User: The target is a DUF1330 domain-containing protein from Pelistega ratti.

Target sequence: MAAYIVMHIEVSNPAQYEQYKVLSSLAMKAHDAKILVRGGEEIVLEGESLKRTVIMEFPSVKAAQSFYHSSQYRRARNVREGAAKVDMCIIQGI

Starting nanobody, numbered sequentially along the chain: QVQLVESGGGLVQAGGTLKLSCAASGSRVNILLMAWYRQAPGKQRELVASILDDGDIDYADSVKGRFTISKDNAENTLYLRMNSLKPEDTAVYYCKALAFERDDLVNYWGQGTQVTVSS

Expert: All structures and binding changes here come from a computational model, not from measurements.

User: What does Asp56→Asn do in the nanobody's CDR2?

Expert: Asp56 forms salt bridges with the target's Lys21, Arg38 and Arg52. The replacement is predicted to improve binding, and this mutant becomes the reference. Asn56 gives up those bridges but still rests against Arg38 and hydrogen-bonds to its backbone, while the binder's Ser50 gains a hydrogen bond to Lys21. The binder's Asp54 and Asp58 already serve this basic patch, so a neutral amide may relieve crowding of negative charges.

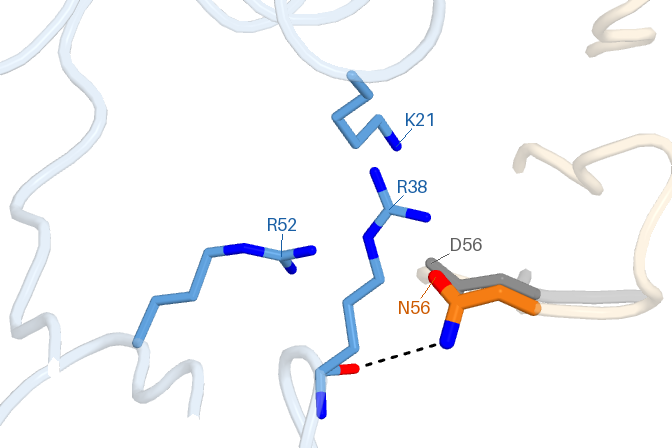
Asp56→Asn beside target Lys21, Arg38 and Arg52, with the old side chain gray, the new one orange and target residues blue. In every panel, a dashed line is a polar contact in that particular model; the description keeps to bonds found in a majority of the models.

User: What about Asn56→Arg, Phe100→Leu and Leu105→His together?

Expert: Asn56 touches target Arg38, while in CDR3 Phe100 lies against Leu26 and Leu105 against Gln19 and Leu23. Predicted binding is greatly reduced, with no reliable docked arrangement. An arginine facing the basic patch could be repelled, and the other replacements could weaken hydrophobic packing, but their effects cannot be separated.

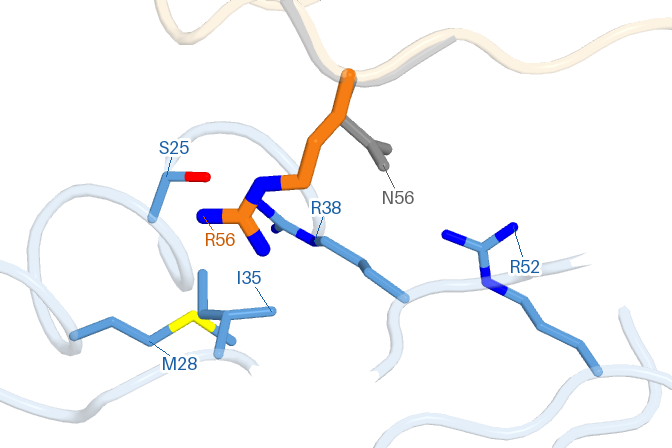
Asn56→Arg overlaid on the reference pose, near target Ser25, Met28, Ile35, Arg38 and Arg52.

User: And Ser50→Tyr in CDR2?

Expert: Ser50 hydrogen-bonds to target Lys21. The modelled interaction gets much weaker, and the mutant has no convincing placement on the target. Tyrosine keeps a hydroxyl, but carries it on a large ring that probably does not fit here.

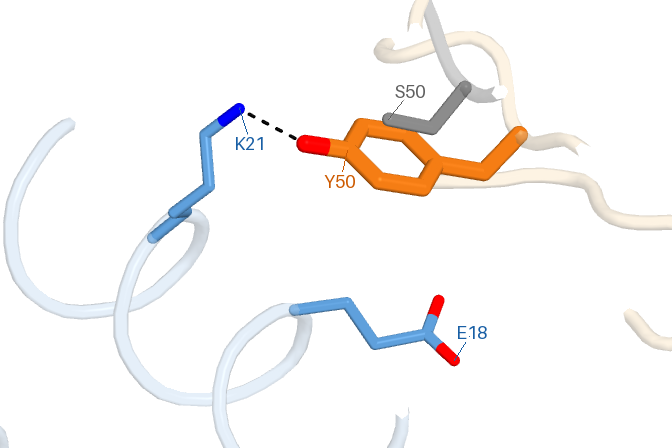
Ser50→Tyr with target Glu18 and Lys21.

User: Suppose Asp58→Glu, Leu98→Trp and Asp103→Ser are combined.

Expert: Asp58 pairs with target Lys21 and Arg52, Leu98 sits against Gln19 and Val22, and Asp103 holds Arg75 through a salt bridge and a backbone hydrogen bond. This combination is predicted to impair binding severely. Glu58 retains its bridges, Trp98 adds packing and a hydrogen bond with target Glu18, and Ser103 keeps only the backbone bond. The bulky indole may strain the fit, though no single replacement can be blamed.

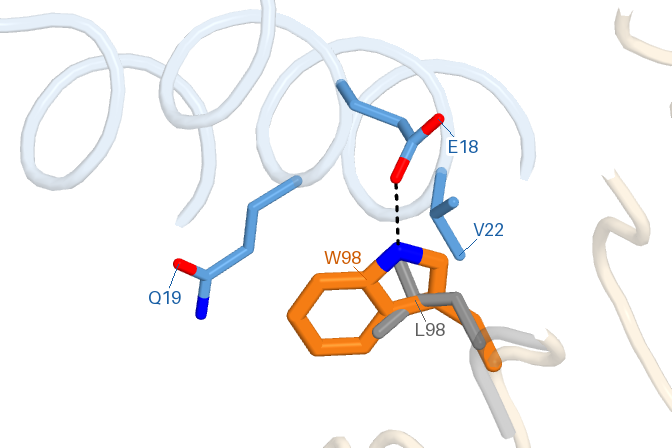
Leu98→Trp with target Glu18, Gln19 and Val22.

User: How does Ser50→Lys fare?

Expert: It replaces the hydroxyl that bonds to target Lys21. Predicted binding is far weaker, and no dependable complex emerges. A long, positive side chain would plausibly crowd the site and repel Lys21, even with the target's acidic Glu18 nearby.

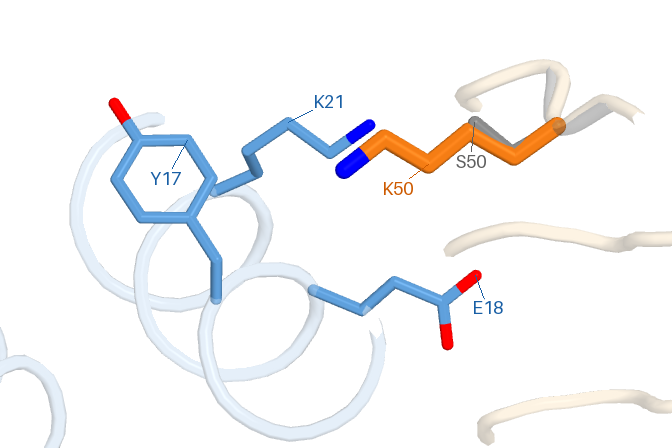
Ser50→Lys overlaid on the reference pose, near target Tyr17, Glu18 and Lys21.

User: What happens with Leu105→Val?

Expert: Leu105 contacts target Gln19 and Leu23. Predicted binding is essentially unchanged, so the reference stays. Val105 reaches only Leu23, but the binder's Asn107 gains a hydrogen bond to Gln19 and its Leu98 now touches Glu18. These adjustments may make up for the shorter side chain.

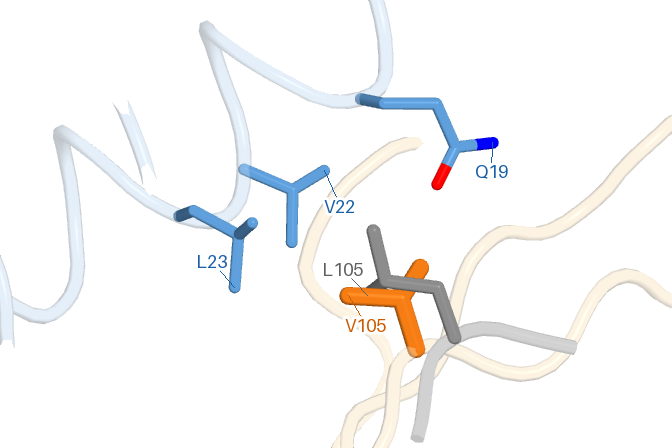
Leu105→Val with target Gln19, Val22 and Leu23.

User: What does Leu32→Arg do in CDR1?

Expert: Leu32 lies against the target's Val22 and Leu26. The modelled interaction gets stronger, making this mutant the new reference. Arg32 keeps only the Val22 contact. Elsewhere, the binder's Leu52 settles against Lys21 and Val22, its Leu98 trades Val22 for Glu18, and its Leu47 leaves Glu18. Arginine's hydrocarbon stem can pack while its tip stays in water, so the gain may come from the neighbors repacking, though the contacts give no clear explanation.

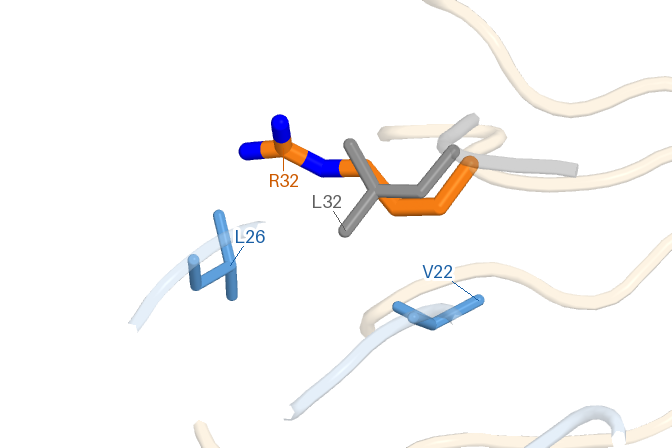
Leu32→Arg with target Val22 and Leu26.

User: And Asp103→Asn?

Expert: Asp103 has a salt bridge and a backbone hydrogen bond with target Arg75. The modelled interaction stays about as strong, and the reference is kept. Asn103 preserves the backbone bond and substitutes a hydrogen bond for the bridge, suggesting that the charge is dispensable.

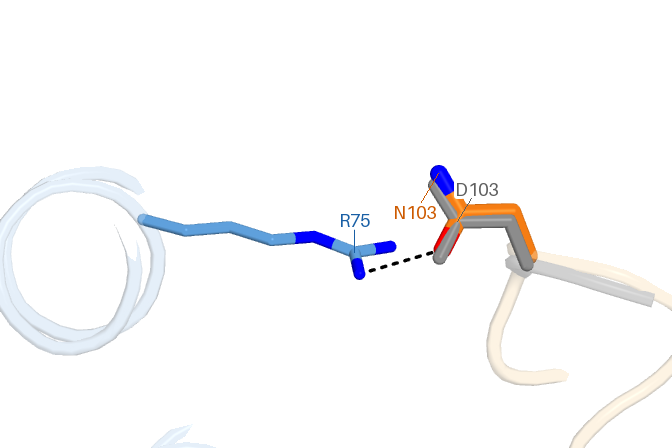
Asp103→Asn with target Arg75.

User: Next door, what about Asp104→Glu?

Expert: In the reference, Asp104 only grazes target Arg75. The replacement leaves predicted binding much the same and is not adopted. Glu104 is just as peripheral, so its extra length seems to find no use.

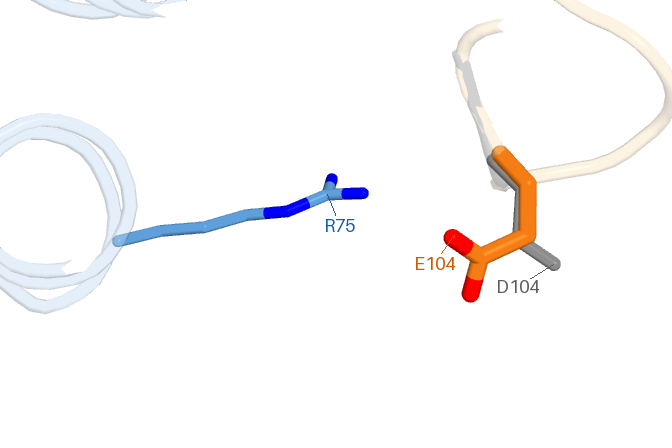
Asp104→Glu with target Arg75.

User: Take Ser50→Arg, Asn56→Ser and Phe100→Leu as one mutant.

Expert: Ser50 bonds to target Lys21, Asn56 rests on Arg38, and Phe100 covers Leu23 and Leu26. Together the replacements are predicted to diminish binding sharply, leaving no trustworthy pose. Arg50 is a likely contributor, given the tyrosine and lysine results there, but the other replacements may also matter.

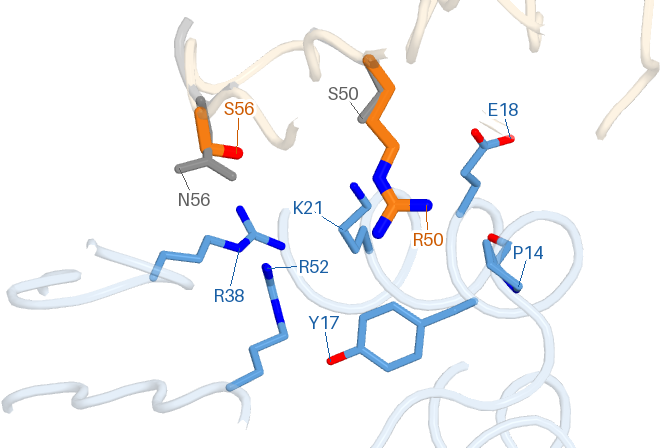
Ser50→Arg and Asn56→Ser overlaid on the reference pose, near target Pro14, Tyr17, Glu18, Lys21, Arg38 and Arg52.

User: What is the effect of Asp58→Gln?

Expert: Asp58 is salt-bridged to target Lys21 and Arg52. Predicted binding is reduced. Gln58 hardly reaches either residue, and the binder also loses Ser50's bond to Lys21 and the contacts of Asp54 and Asn56 with Arg38. Unlike the charge at position 56, this one appears to anchor CDR2 on the basic patch.

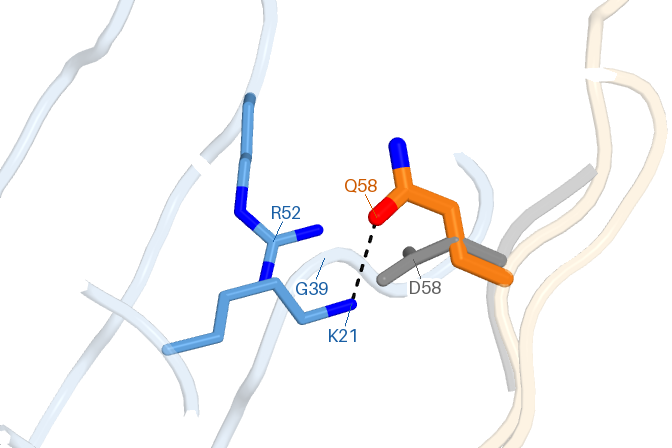
Asp58→Gln with target Lys21, Gly39 and Arg52.

User: How about the binder's Leu52→Phe?

Expert: Leu52 nestles against target Lys21 and Val22. Predicted binding is much weaker. Phe52 touches the same residues, but the binder's Ser50 loses its hydrogen bond to Lys21. The rigid ring may disturb that lysine's position, although the contacts alone hardly account for so large a drop.

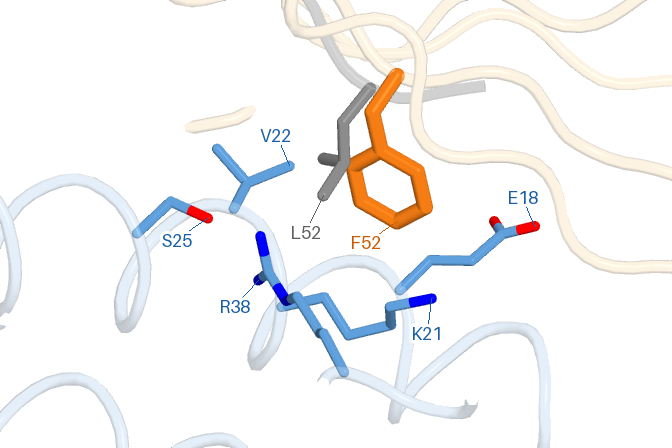
Leu52→Phe with target Glu18, Lys21, Val22, Ser25 and Arg38.

User: And Arg32→Lys?

Expert: Arg32 leans on target Val22. There is no appreciable change in predicted binding, so arginine stays. Lys32 makes the same contact, which suggests that a long stem with a charged tip is enough and the guanidinium group adds nothing special.

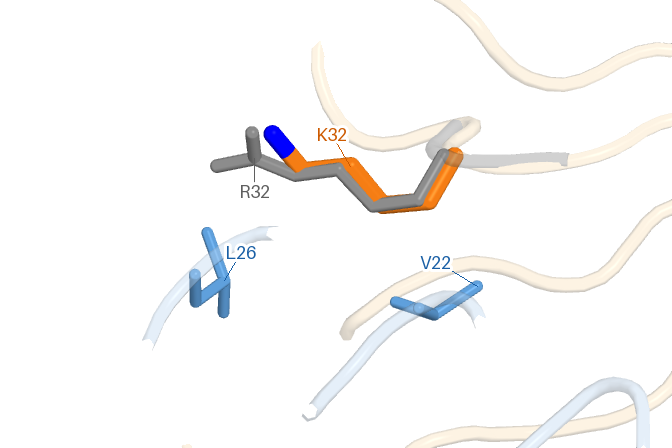
Arg32→Lys with target Val22 and Leu26.

User: What if CDR3 takes Lys96→Arg, Leu98→Ile and Asp104→Glu at once?

Expert: Lys96 forms a salt bridge with target Glu18, Leu98 touches Glu18 and Gln19, and Asp104 skims Arg75. The set is predicted to boost binding, and all three replacements enter the reference. Arg96 exchanges the bridge for a hydrogen bond to the backbone of target Ala15, Ile98 adds Val22 to its contacts, and Glu104 stays marginal. Target Glu18 gains a hydrogen bond from the binder's Ser50 and packing from Leu47, while losing packing from Tyr37. The binder's Asp53 also pairs with target Lys29. Since Asp104→Glu was neutral alone, the gain probably involves position 96, 98 or both.

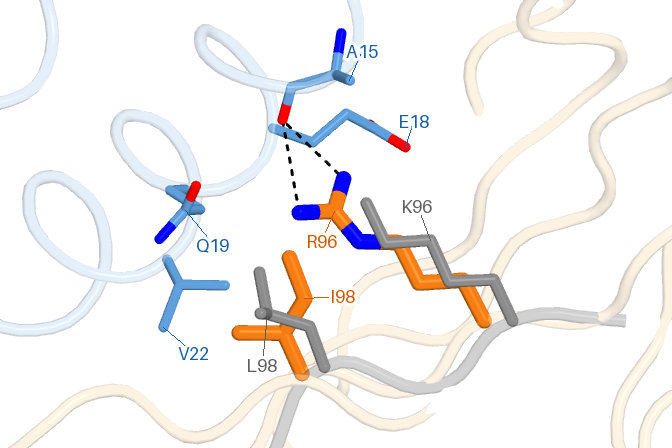
Leu98→Ile and Lys96→Arg with target Ala15, Glu18, Gln19 and Val22.

User: What does Ser50→Val do?

Expert: Ser50 now hydrogen-bonds to both Glu18 and Lys21 of the target. The replacement is predicted to impair binding heavily, and the model finds no credible docking. Valine is only a little larger, but it is branched and has no hydroxyl. Taken with the other replacements here, this suggests that the position needs both small size and polarity.

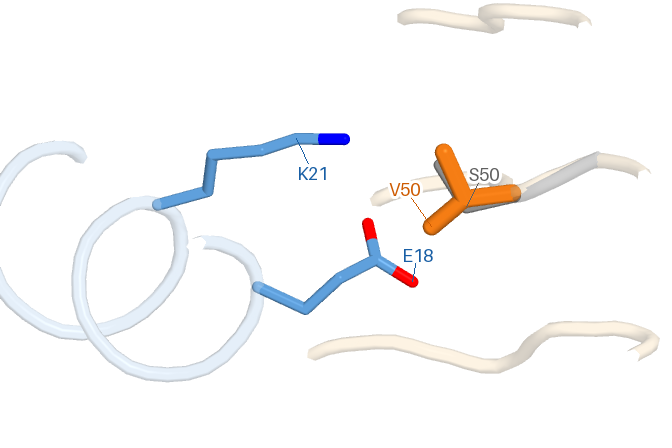
Ser50→Val overlaid on the reference pose, near target Glu18 and Lys21.

User: And Phe100→Tyr?

Expert: Phe100 covers the target's Leu23 and Leu26. Predicted binding holds about level, and phenylalanine is retained. Tyr100 keeps that packing and hydrogen-bonds to target Arg75, but the binder's Asp103 loses its salt bridge to the same arginine. One polar contact may simply offset the other.

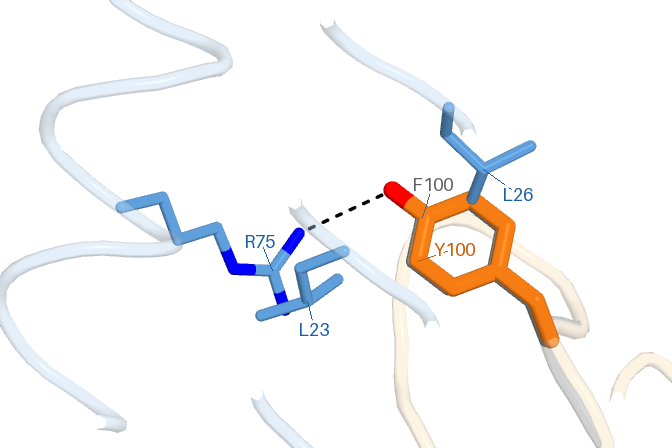
Phe100→Tyr with target Leu23, Leu26 and Arg75.

User: What about Asp53→Ile in CDR2?

Expert: Asp53 pairs with target Lys29. The modelled interaction is about equally strong, so the reference stands. Ile53 makes no consistent target contact, but the binder's Arg32 is no longer close to the similarly charged Lys29. Losing an attraction and a repulsion together may roughly balance.

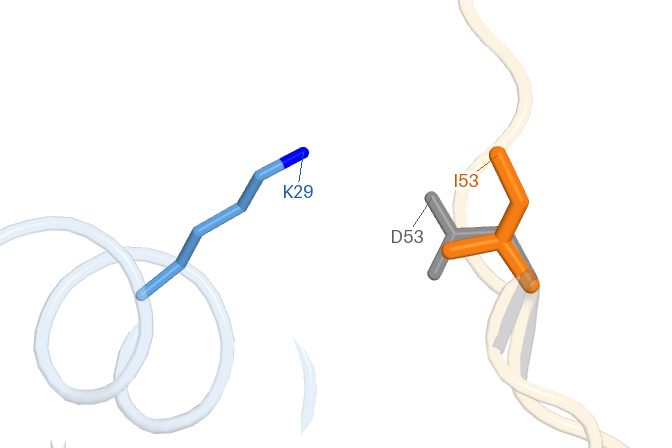
Asp53→Ile with target Lys29.

User: How does Leu105→Trp turn out?

Expert: Leu105 now sits against target Gln19, Val22 and Leu23. The modelled interaction gets far weaker. Trp105 touches the same residues, but the binder's Ile98 loses Gln19 and Val22, and its Leu52 loses Lys21. New contacts, including one from binder Asp54 to target Ser25, apparently do not compensate. Because valine was tolerated here, the likely problem is bulk that displaces neighboring packing.

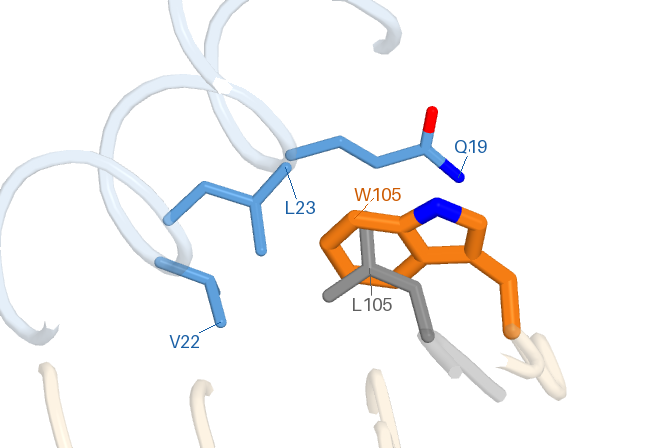
Leu105→Trp with target Gln19, Val22 and Leu23.

User: Which design is best overall?

Expert: It is the reference carrying Leu32→Arg, Asp56→Asn, Lys96→Arg, Leu98→Ile and Asp104→Glu. Its predicted binding is far stronger than that of the starting nanobody, and its interface is modelled with confidence.

Final sequence: QVQLVESGGGLVQAGGTLKLSCAASGSRVNIRLMAWYRQAPGKQRELVASILDDGNIDYADSVKGRFTISKDNAENTLYLRMNSLKPEDTAVYYCRAIAFERDELVNYWGQGTQVTVSS

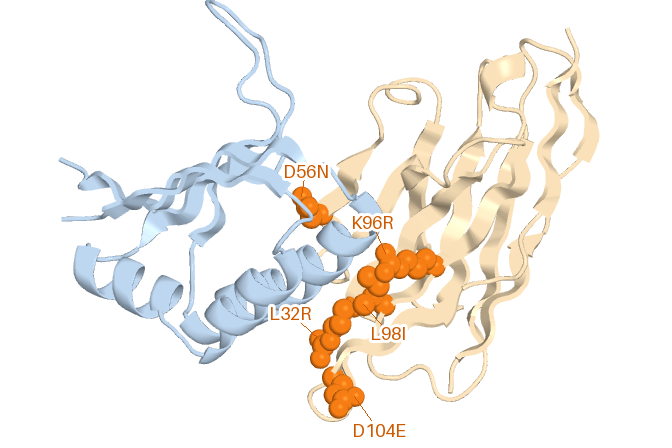
The whole final complex, with the target pale blue, the binder pale orange and side chains that differ from the start as orange spheres.

User: So what does this target want from a binder?

Expert: The predictions favor moderately sized hydrophobic side chains along the target's helical face at Gln19, Val22, Leu23 and Leu26. On the binder, that means leucine at 52, leucine or valine at 105, and phenylalanine or tyrosine at 100. Isoleucine at 98 and arginine at 96 are favored as part of a combination, and arginine or lysine suits position 32 beside Val22. The binder's Leu33, Tyr37 and Leu47 also meet the target around Glu18, but their alternatives are untested.

For polar contacts, the predictions favor serine at binder position 50, linking target Glu18 and Lys21, and aspartate at 58, facing target Lys21 and Arg52. Near target Arg38, neutral Asn56 is preferred to another acid alongside the binder's Asp54. Binder positions 53, 103 and 104 look more forgiving.

The changes to avoid, by these predictions, are larger or nonpolar residues at 50, loss of the charge at 58, and aromatic bulk at 52 or 105. Arginine at 56 and tryptophan at 98 are also suspect, though each appears only alongside other replacements.